# Designing a minibinder against an Aeromonas ABC transporter substrate-binding protein

The target was an ABC transporter substrate-binding protein from Aeromonas, possibly a single domain of it.

Target sequence: RSAQARMLGPVERLGIPVFYSEPTDFASLATEMRSLGHLLGLTPRADEQARAYLTRLDALAARYGEPKPLSVFYQLWYPPLTSVNNSTWPGQAITLCGGRNIMATTGAAYPQVGLEQVIKANPGLILAGGQDPSVLDHWRQWPMLDAVKHQRLALINADELHRFTPRALNAVEQICEAIEDAHTGQGAD

Starting binder: GIRYIVPLPEFEVPPDEELDDELLEELADLIFEFLDDLYGPVDFEPPSDDLDDELREVLESFNPDPNYVVFALPIINEDGERVILAQEFVKR

A model of the two together, with the target as the first chain:
Amino acid sequence: RSAQARMLGPVERLGIPVFYSEPTDFASLATEMRSLGHLLGLTPRADEQARAYLTRLDALAARYGEPKPLSVFYQLWYPPLTSVNNSTWPGQAITLCGGRNIMATTGAAYPQVGLEQVIKANPGLILAGGQDPSVLDHWRQWPMLDAVKHQRLALINADELHRFTPRALNAVEQICEAIEDAHTGQGAD
Amino acid sequence: GIRYIVPLPEFEVPPDEELDDELLEELADLIFEFLDDLYGPVDFEPPSDDLDDELREVLESFNPDPNYVVFALPIINEDGERVILAQEFVKR
Repeated sequence: RSAQARMLGPVERLGIPVFYSEPTDFASLATEMRSLGHLLGLTPRADEQARAYLTRLDALAARYGEPKPLSVFYQLWYPPLTSVNNSTWPGQAITLCGGRNIMATTGAAYPQVGLEQVIKANPGLILAGGQDPSVLDHWRQWPMLDAVKHQRLALINADELHRFTPRALNAVEQICEAIEDAHTGQGAD
Repeated sequence: GIRYIVPLPEFEVPPDEELDDELLEELADLIFEFLDDLYGPVDFEPPSDDLDDELREVLESFNPDPNYVVFALPIINEDGERVILAQEFVKR
């Protein structure tokens, strides 16, 4: 973000507008889609696509948004063990789906986290982004964790979540399904 | 002239060591994939292959950064306006 402004800002002295886009949450993506579409000559299509996106976002929130007593840890990277706070789209997705991100309020968006800290918090669900389920294997060393004990370790297609496009809602839906399954499984125990 | 410069969201894929025609085509494909994800297929005309004075002046006005490369893709939008789509990539 600051690199864009630093590198491109001087071009404004030529009298050519620079339109920076930075959607900060899922709802603001619709505004950014409309704005960019206007610049590209796609206003009617951009309006239609933004409305379709918001309709899907609202439907996910309506279906999955009831708060659940389910704590969630999102593994962004390991090693080192790294998570996300609620300023990030994965953190916001957890909240939208009714879960509670155990790292929600850390000051850093992508905090490094100690394994002992996660074990003490004992999340009911552990999520990781990626294609390789083995990134979650190291958690199985800790069978006392609720997420491990009940096999609530899930992969999410992170590529879709880190792109600022409507495809991110596919990853949101995966997160919502994982949270719903974990919550329902809590009752079945 | 150039109507707008539109910096696109950052892509996390680092480029190769060598900036050749094959890499430039891949970067352009990424930009059009992003636009297709937003709006479906777009029908933008590529600009002429001539480097005019206005485009050169824009490219020369970017602040260099030793850690980043700016890829600038000029297009003609569906209103017939010339727009630069700008994308930053991390240098290795």

All structures and binding outcomes here were computed, and none was measured.

## 1. Positions 35 and 88

Following mutation of leucine 35 to aspartate and glutamate 88 to asparagine, predicted binding was greatly reduced. Binder Leu35, in helix 1, had grazed target Leu40, while binder Glu88, in strand 3, had hydrogen-bonded to the backbone of target Gln4. Placing a charge near a leucine may have been costly, but the mutant could not be docked reliably.

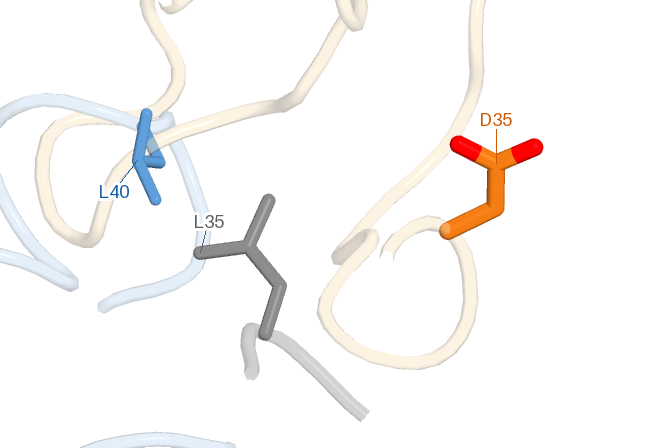
Leucine 35 to aspartate near target Leu40, overlaid on the earlier pose, with the old side chain gray, the new one orange and target residues blue. Each close-up shows one of several predicted models, with close polar atoms joined by dashes; some don't hold up in repeat predictions, and the text doesn't count them.

## 2. Positions 38, 39, 63 and 79

The binder with leucine 38 to histidine, tyrosine 39 to glutamate, asparagine 63 to histidine and aspartate 79 to glutamate was a much weaker predicted hit than the incumbent. Again, no trustworthy pose emerged. Binder Tyr39, in helix 1, had nestled among target Met33, Leu36, Gly37, Leu42 and Ala46. A carboxylate would suit that nonpolar pocket poorly, though the other mutations may have contributed.

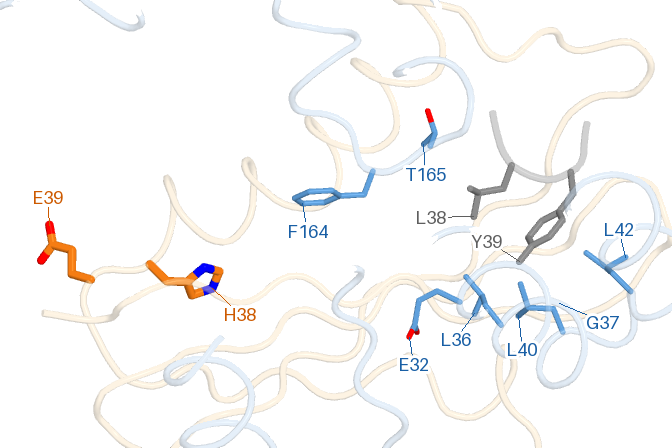
Tyrosine 39 to glutamate and leucine 38 to histidine, overlaid on the earlier pose near target Leu36, Leu42 and Thr165.

## 3. Positions 7 and 78

Engineered into the incumbent, proline 7 to leucine and glutamate 78 to glycine greatly tightened modelled binding, and both were carried forward. Binder Pro7, in strand 1, had packed against the target's strand but lacked an amide hydrogen to donate. Leu7 formed backbone hydrogen bonds with target Phe19 and Ser21 and packed against Met7 and Tyr20. Longer strand pairing plausibly explained the gain, although it was not tested alone. Binder Gly78 kept its loop's backbone bond to target Leu40.

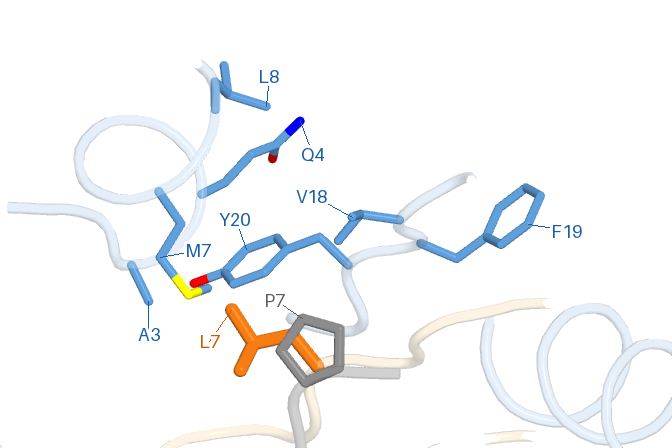
Proline 7 to leucine beside target Met7, Phe19 and Tyr20.

## 4. Positions 9 and 35

Proline 9 to serine with leucine 35 to lysine was predicted to strongly disfavor complex formation. The binder's Ser9, just past strand 1, gained a backbone bond to target Ser21 but gave up the proline's packing on Phe164. Binder Lys35 made no lasting contact. The new bond apparently could not offset the lost nonpolar surface.

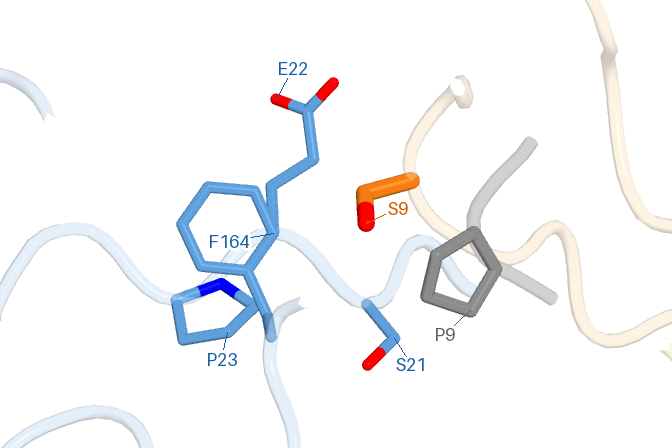
Proline 9 to serine near target Ser21, Glu22 and Phe164.

## 5. Positions 3, 5, 39 and 88

Following arginine 3 to lysine, isoleucine 5 to valine, tyrosine 39 to phenylalanine and glutamate 88 to isoleucine, computed binding was enhanced, and this mutant became the incumbent. Binder Phe39 filled the same pocket as the tyrosine, so the hydroxyl's bonds to the target backbone seemed dispensable. Binder Val5 kept its strand pairing with less packing, Lys3 stayed peripheral, and Ile88 gave up a salt bridge to target Arg6. Binder Asp37 gained hydrogen bonds to target Thr165 and the Arg167 backbone. No single mutation could be credited.

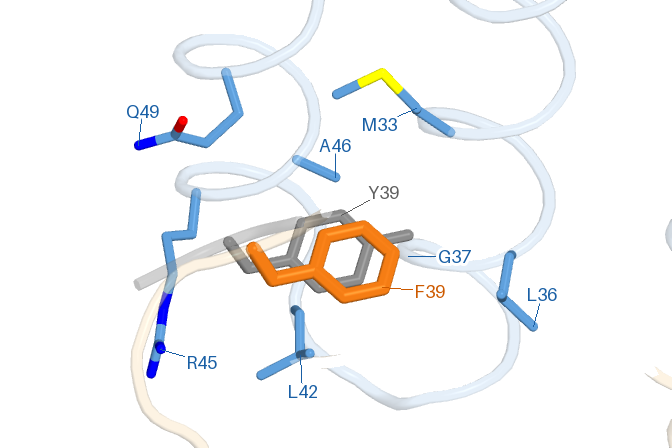
Tyrosine 39 to phenylalanine among target Met33, Leu36, Leu42 and Ala46.

## 6. Positions 4, 12 and 32

The binder with tyrosine 4 to valine, glutamate 12 to proline and phenylalanine 32 to arginine was a weaker predicted hit. Binder Tyr4, just before strand 1, had lain against target Pro17, Phe19 and Leu39 and hydrogen-bonded to the Leu39 backbone. Valine, short and without a hydroxyl, lost that bond and the Phe19 contact. Binder positions 12 and 32 had little or no target contact before or after.

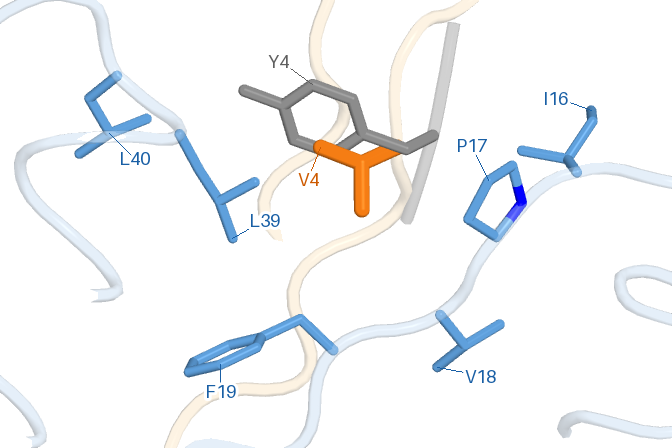
Tyrosine 4 to valine beside target Pro17, Phe19 and Leu39.

## 7. Positions 12, 34 and 79

Introduced into the incumbent, glutamate 12 to aspartate, phenylalanine 34 to tyrosine and aspartate 79 to asparagine roughly preserved modelled binding and were not adopted. Binder Tyr34, in helix 1, packed on target Arg163 and Thr165 as phenylalanine had. The two loop residues still only skimmed the target, consistent with the unchanged outcome.

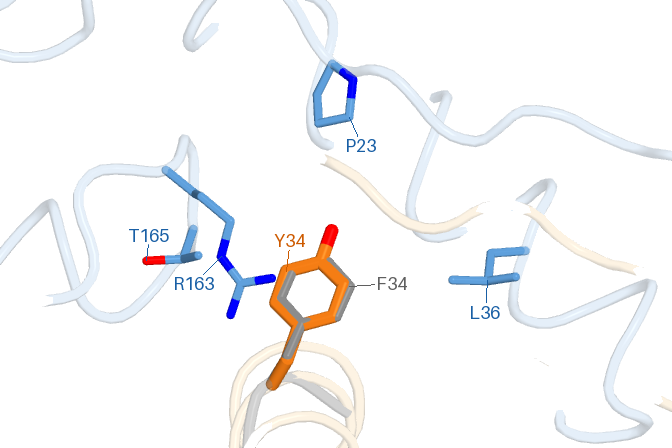
Phenylalanine 34 to tyrosine near target Arg163 and Thr165.

## 8. Positions 6, 44 and 79

Valine 6 to tyrosine, phenylalanine 44 to isoleucine and aspartate 79 to tyrosine likely left complex formation about the same in the model, so the incumbent stayed. The binder's larger Tyr6 packed on target Phe19, Ser21, Leu36 and Leu39, and its Tyr79 bonded to the target's His38 backbone. However, binder Ile44 only brushed target Leu40 and Leu42, which phenylalanine had covered. Gains and losses may have cancelled.

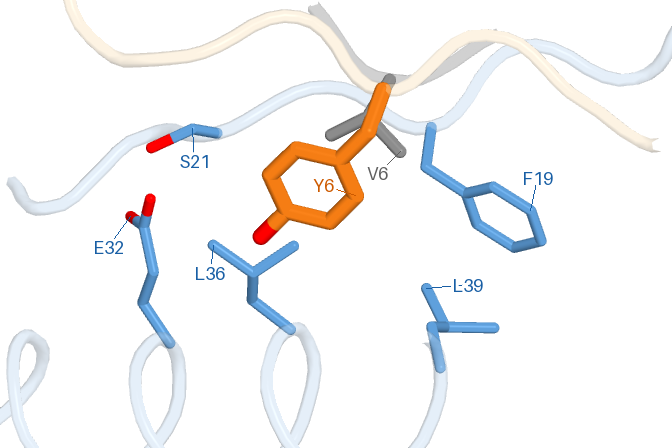
Valine 6 to tyrosine beside target Phe19, Ser21, Leu36 and Leu39.

## 9. Positions 3, 35 and 37

Following lysine 3 to phenylalanine, leucine 35 to methionine and aspartate 37 to isoleucine, predicted binding fell sharply. Binder Ile37, in helix 1, touched target Thr165 and Arg167 but could not make the aspartate's hydrogen bonds, a plausible cause. Binder Phe3 gained packing on target Ile16, while Met35 remained marginal.

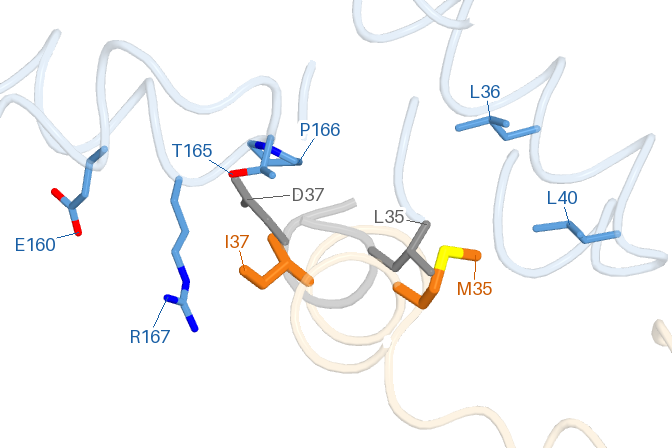
Aspartate 37 to isoleucine and leucine 35 to methionine near target Leu40, Thr165 and Arg167.

## 10. Positions 5, 44, 61 and 62

The binder with valine 5 to isoleucine, phenylalanine 44 to leucine, serine 61 to alanine and phenylalanine 62 to leucine was a much weaker computed hit. Binder Leu44 lost target Leu40, and binder Leu62 traded target Met7 for Val11. Ala61 and Ile5 added packing, and the latter had been tolerated in earlier incumbents. Removing the aromatic rings may have hurt, as may the accompanying loss of binder Asp37's hydrogen bonds.

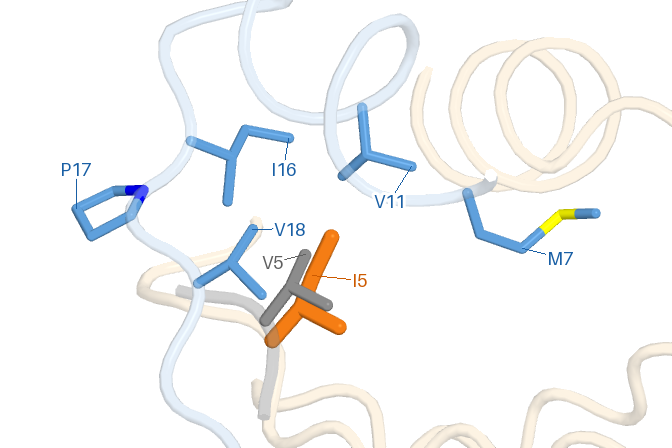
Valine 5 to isoleucine near target Ile16, Pro17 and Val18.

## 11. Positions 2, 34 and 79

Engineered into the incumbent, isoleucine 2 to proline, phenylalanine 34 to tyrosine and aspartate 79 to asparagine tightened predicted binding, and all three were kept. Binder Pro2 packed on target Ile16, which isoleucine had only grazed, and may have stiffened the N-terminal loop. The other two mutations repeated their contacts from mutant 7. That comparison pointed toward Pro2 without isolating it, because this mutant also retained Glu12, which now touched target His162.

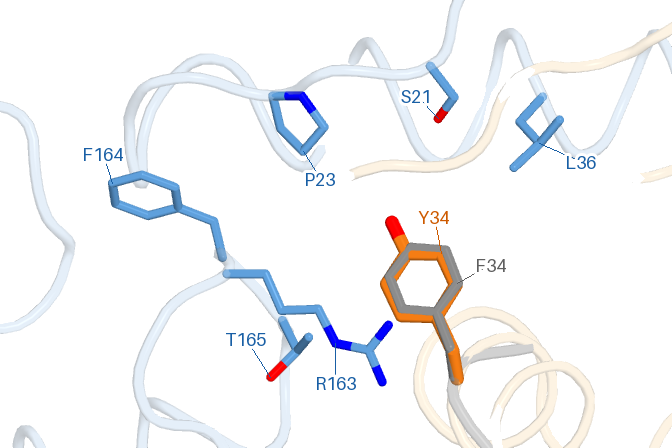
Phenylalanine 34 to tyrosine beside target Arg163, Phe164 and Thr165.

## 12. Positions 33, 41, 59 and 77

Glutamate 33 to proline, proline 41 to arginine, leucine 59 to lysine and asparagine 77 to methionine were expected to strongly disfavor complex formation. Binder Pro33 removed a like charge near target Glu160, but proline can distort a helix. Binder Lys59, in helix 2, lost the leucine's packing on target Met7 and Val11, and binder Arg41 lost a backbone bond to target Arg45. Binder Met77 added contact with target Gly41, apparently too little to compensate.

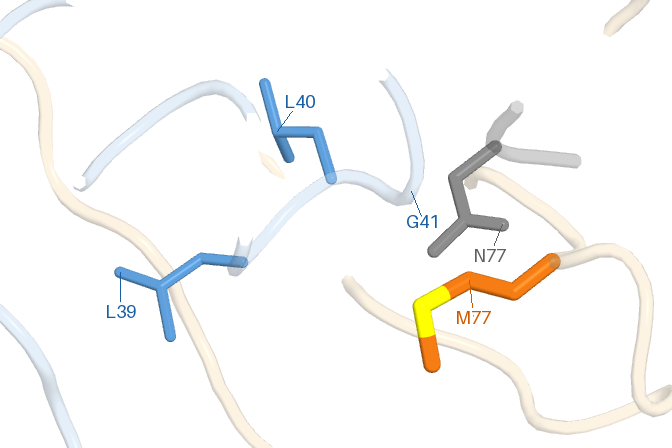
Asparagine 77 to methionine near target Leu39, Leu40 and Gly41, with the old binder overlaid on the new pose.

## 13. Positions 4 and 12

Following tyrosine 4 to valine and glutamate 12 to proline, modelled binding was reduced. This repeated mutant 6 on the newer incumbent, without Arg32. Binder Val4 lost target Phe19 and Leu39, whereas binder Pro12 still touched target His162. The missing tyrosine was the likelier cause, though proline could have altered its loop.

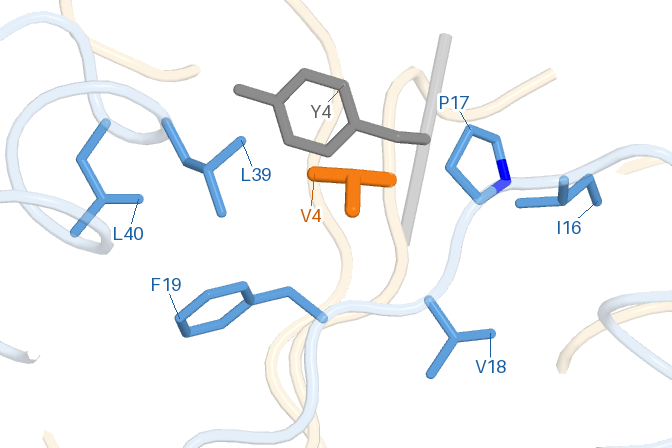
Tyrosine 4 to valine near target Pro17, Val18, Phe19 and Leu39.

## 14. Positions 81 and 92

The binder with glutamate 81 to isoleucine and arginine 92 to glutamate was a far weaker predicted hit. Binder Glu81, in strand 3, and the terminal Arg92 had only brushed target Leu39 and Tyr110, respectively, and neither replacement held a contact. These small losses did not explain so large a drop.

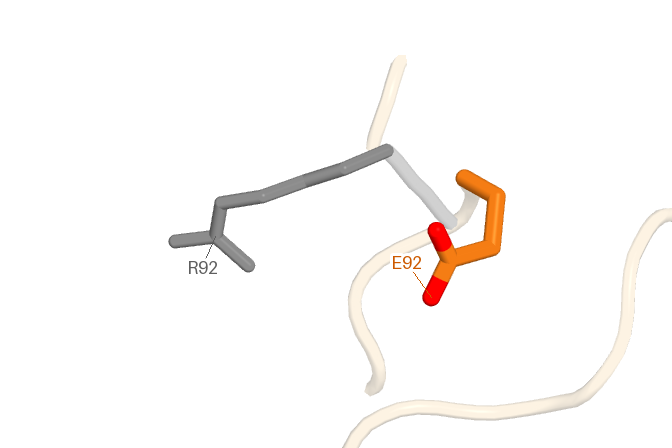
Arginine 92 to glutamate, with the old binder overlaid on the new pose and no target residue close enough to draw.

## 15. Positions 2, 15, 38 and 42

Built into the incumbent, proline 2 to leucine, proline 15 to arginine, leucine 38 to alanine and valine 42 to leucine greatly loosened computed binding. Binder Arg15 lost the proline's contact with target Trp77, and binder Ala38 scarcely reached target Pro166. Binder Leu2 kept target Ile16, and the binder's Leu42 gained packing on target Leu42 and Arg45. The nonpolar losses, perhaps with looser loops, seemed to dominate.

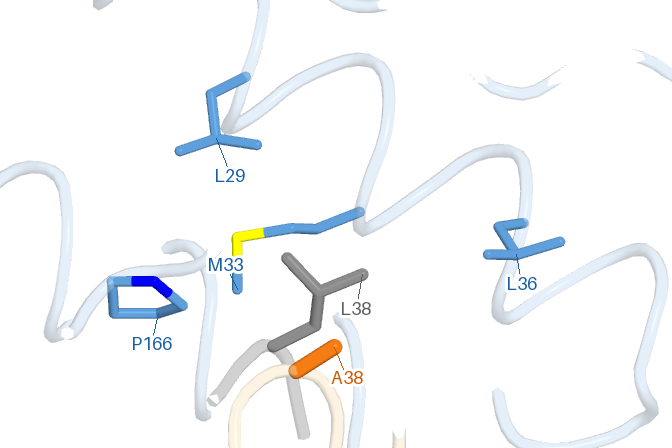
Leucine 38 to alanine near target Met33, Leu36 and Pro166.

## 16. Positions 44 and 88

Phenylalanine 44 to alanine with isoleucine 88 to valine was predicted to disfavor complex formation. Binder Ala44 no longer reached target Leu40 and Leu42, while binder Val88 exchanged target Met7 for Gln4. Uncovering the leucines was a plausible cost, although mutant 8 had held level with little packing there, perhaps helped by its added tyrosines.

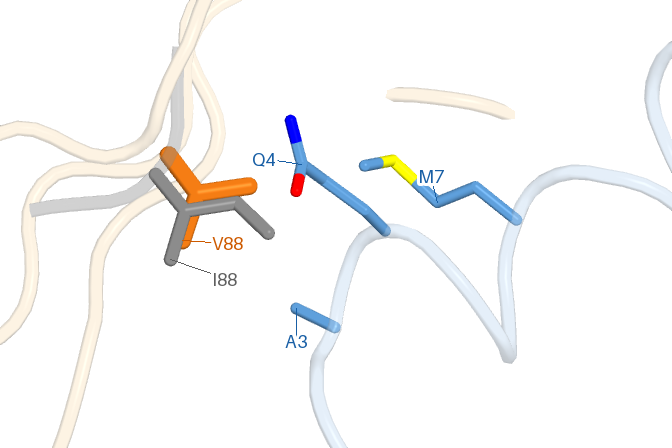
Isoleucine 88 to valine near target Ala3, Gln4 and Met7.

## What this target wants from a binder

The best design was mutant 11, which also carried the mutations of mutants 3 and 5. Its interface was confidently modelled, and its predicted binding far exceeded the starting binder's.

Final binder: GPKYVVLLPEFEVPPDEELDDELLEELADLIFEYLDDLFGPVDFEPPSDDLDDELREVLESFNPDPNYVVFALPIINGNGERVILAQIFVKR

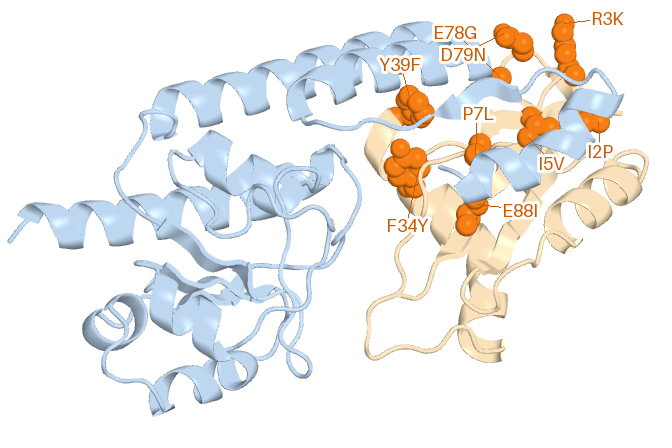
The final complex, with the target pale blue, the binder pale orange and side chains that differ from the start as orange spheres.

Because mutations always came in groups, each preference was an inference. The predictions favored a binder strand pairing with target Pro17, Phe19 and Ser21, using valine or isoleucine at binder position 5 and leucine, with its free amide, at 7. They favored tyrosine just ahead of it at 4, reaching target Phe19 and Leu39.

In binder helix 1, they favored an aromatic ring at 39 for the pocket around target Met33, Leu36 and Leu42, another at 34 against Arg163, aspartate at 37 for Thr165 and Arg167, and leucine at 38 for Pro166. Binder Phe44 covered target Leu40 and Leu42, binder Leu59 and Phe62 covered target Met7, and binder prolines 2, 9 and 15 supplied compact nonpolar contacts.

The predictions argued against putting charges at binder positions 35, 39 or 59, shrinking the side chains at 4, 38 or 44, and replacing Asp37 with a nonpolar residue.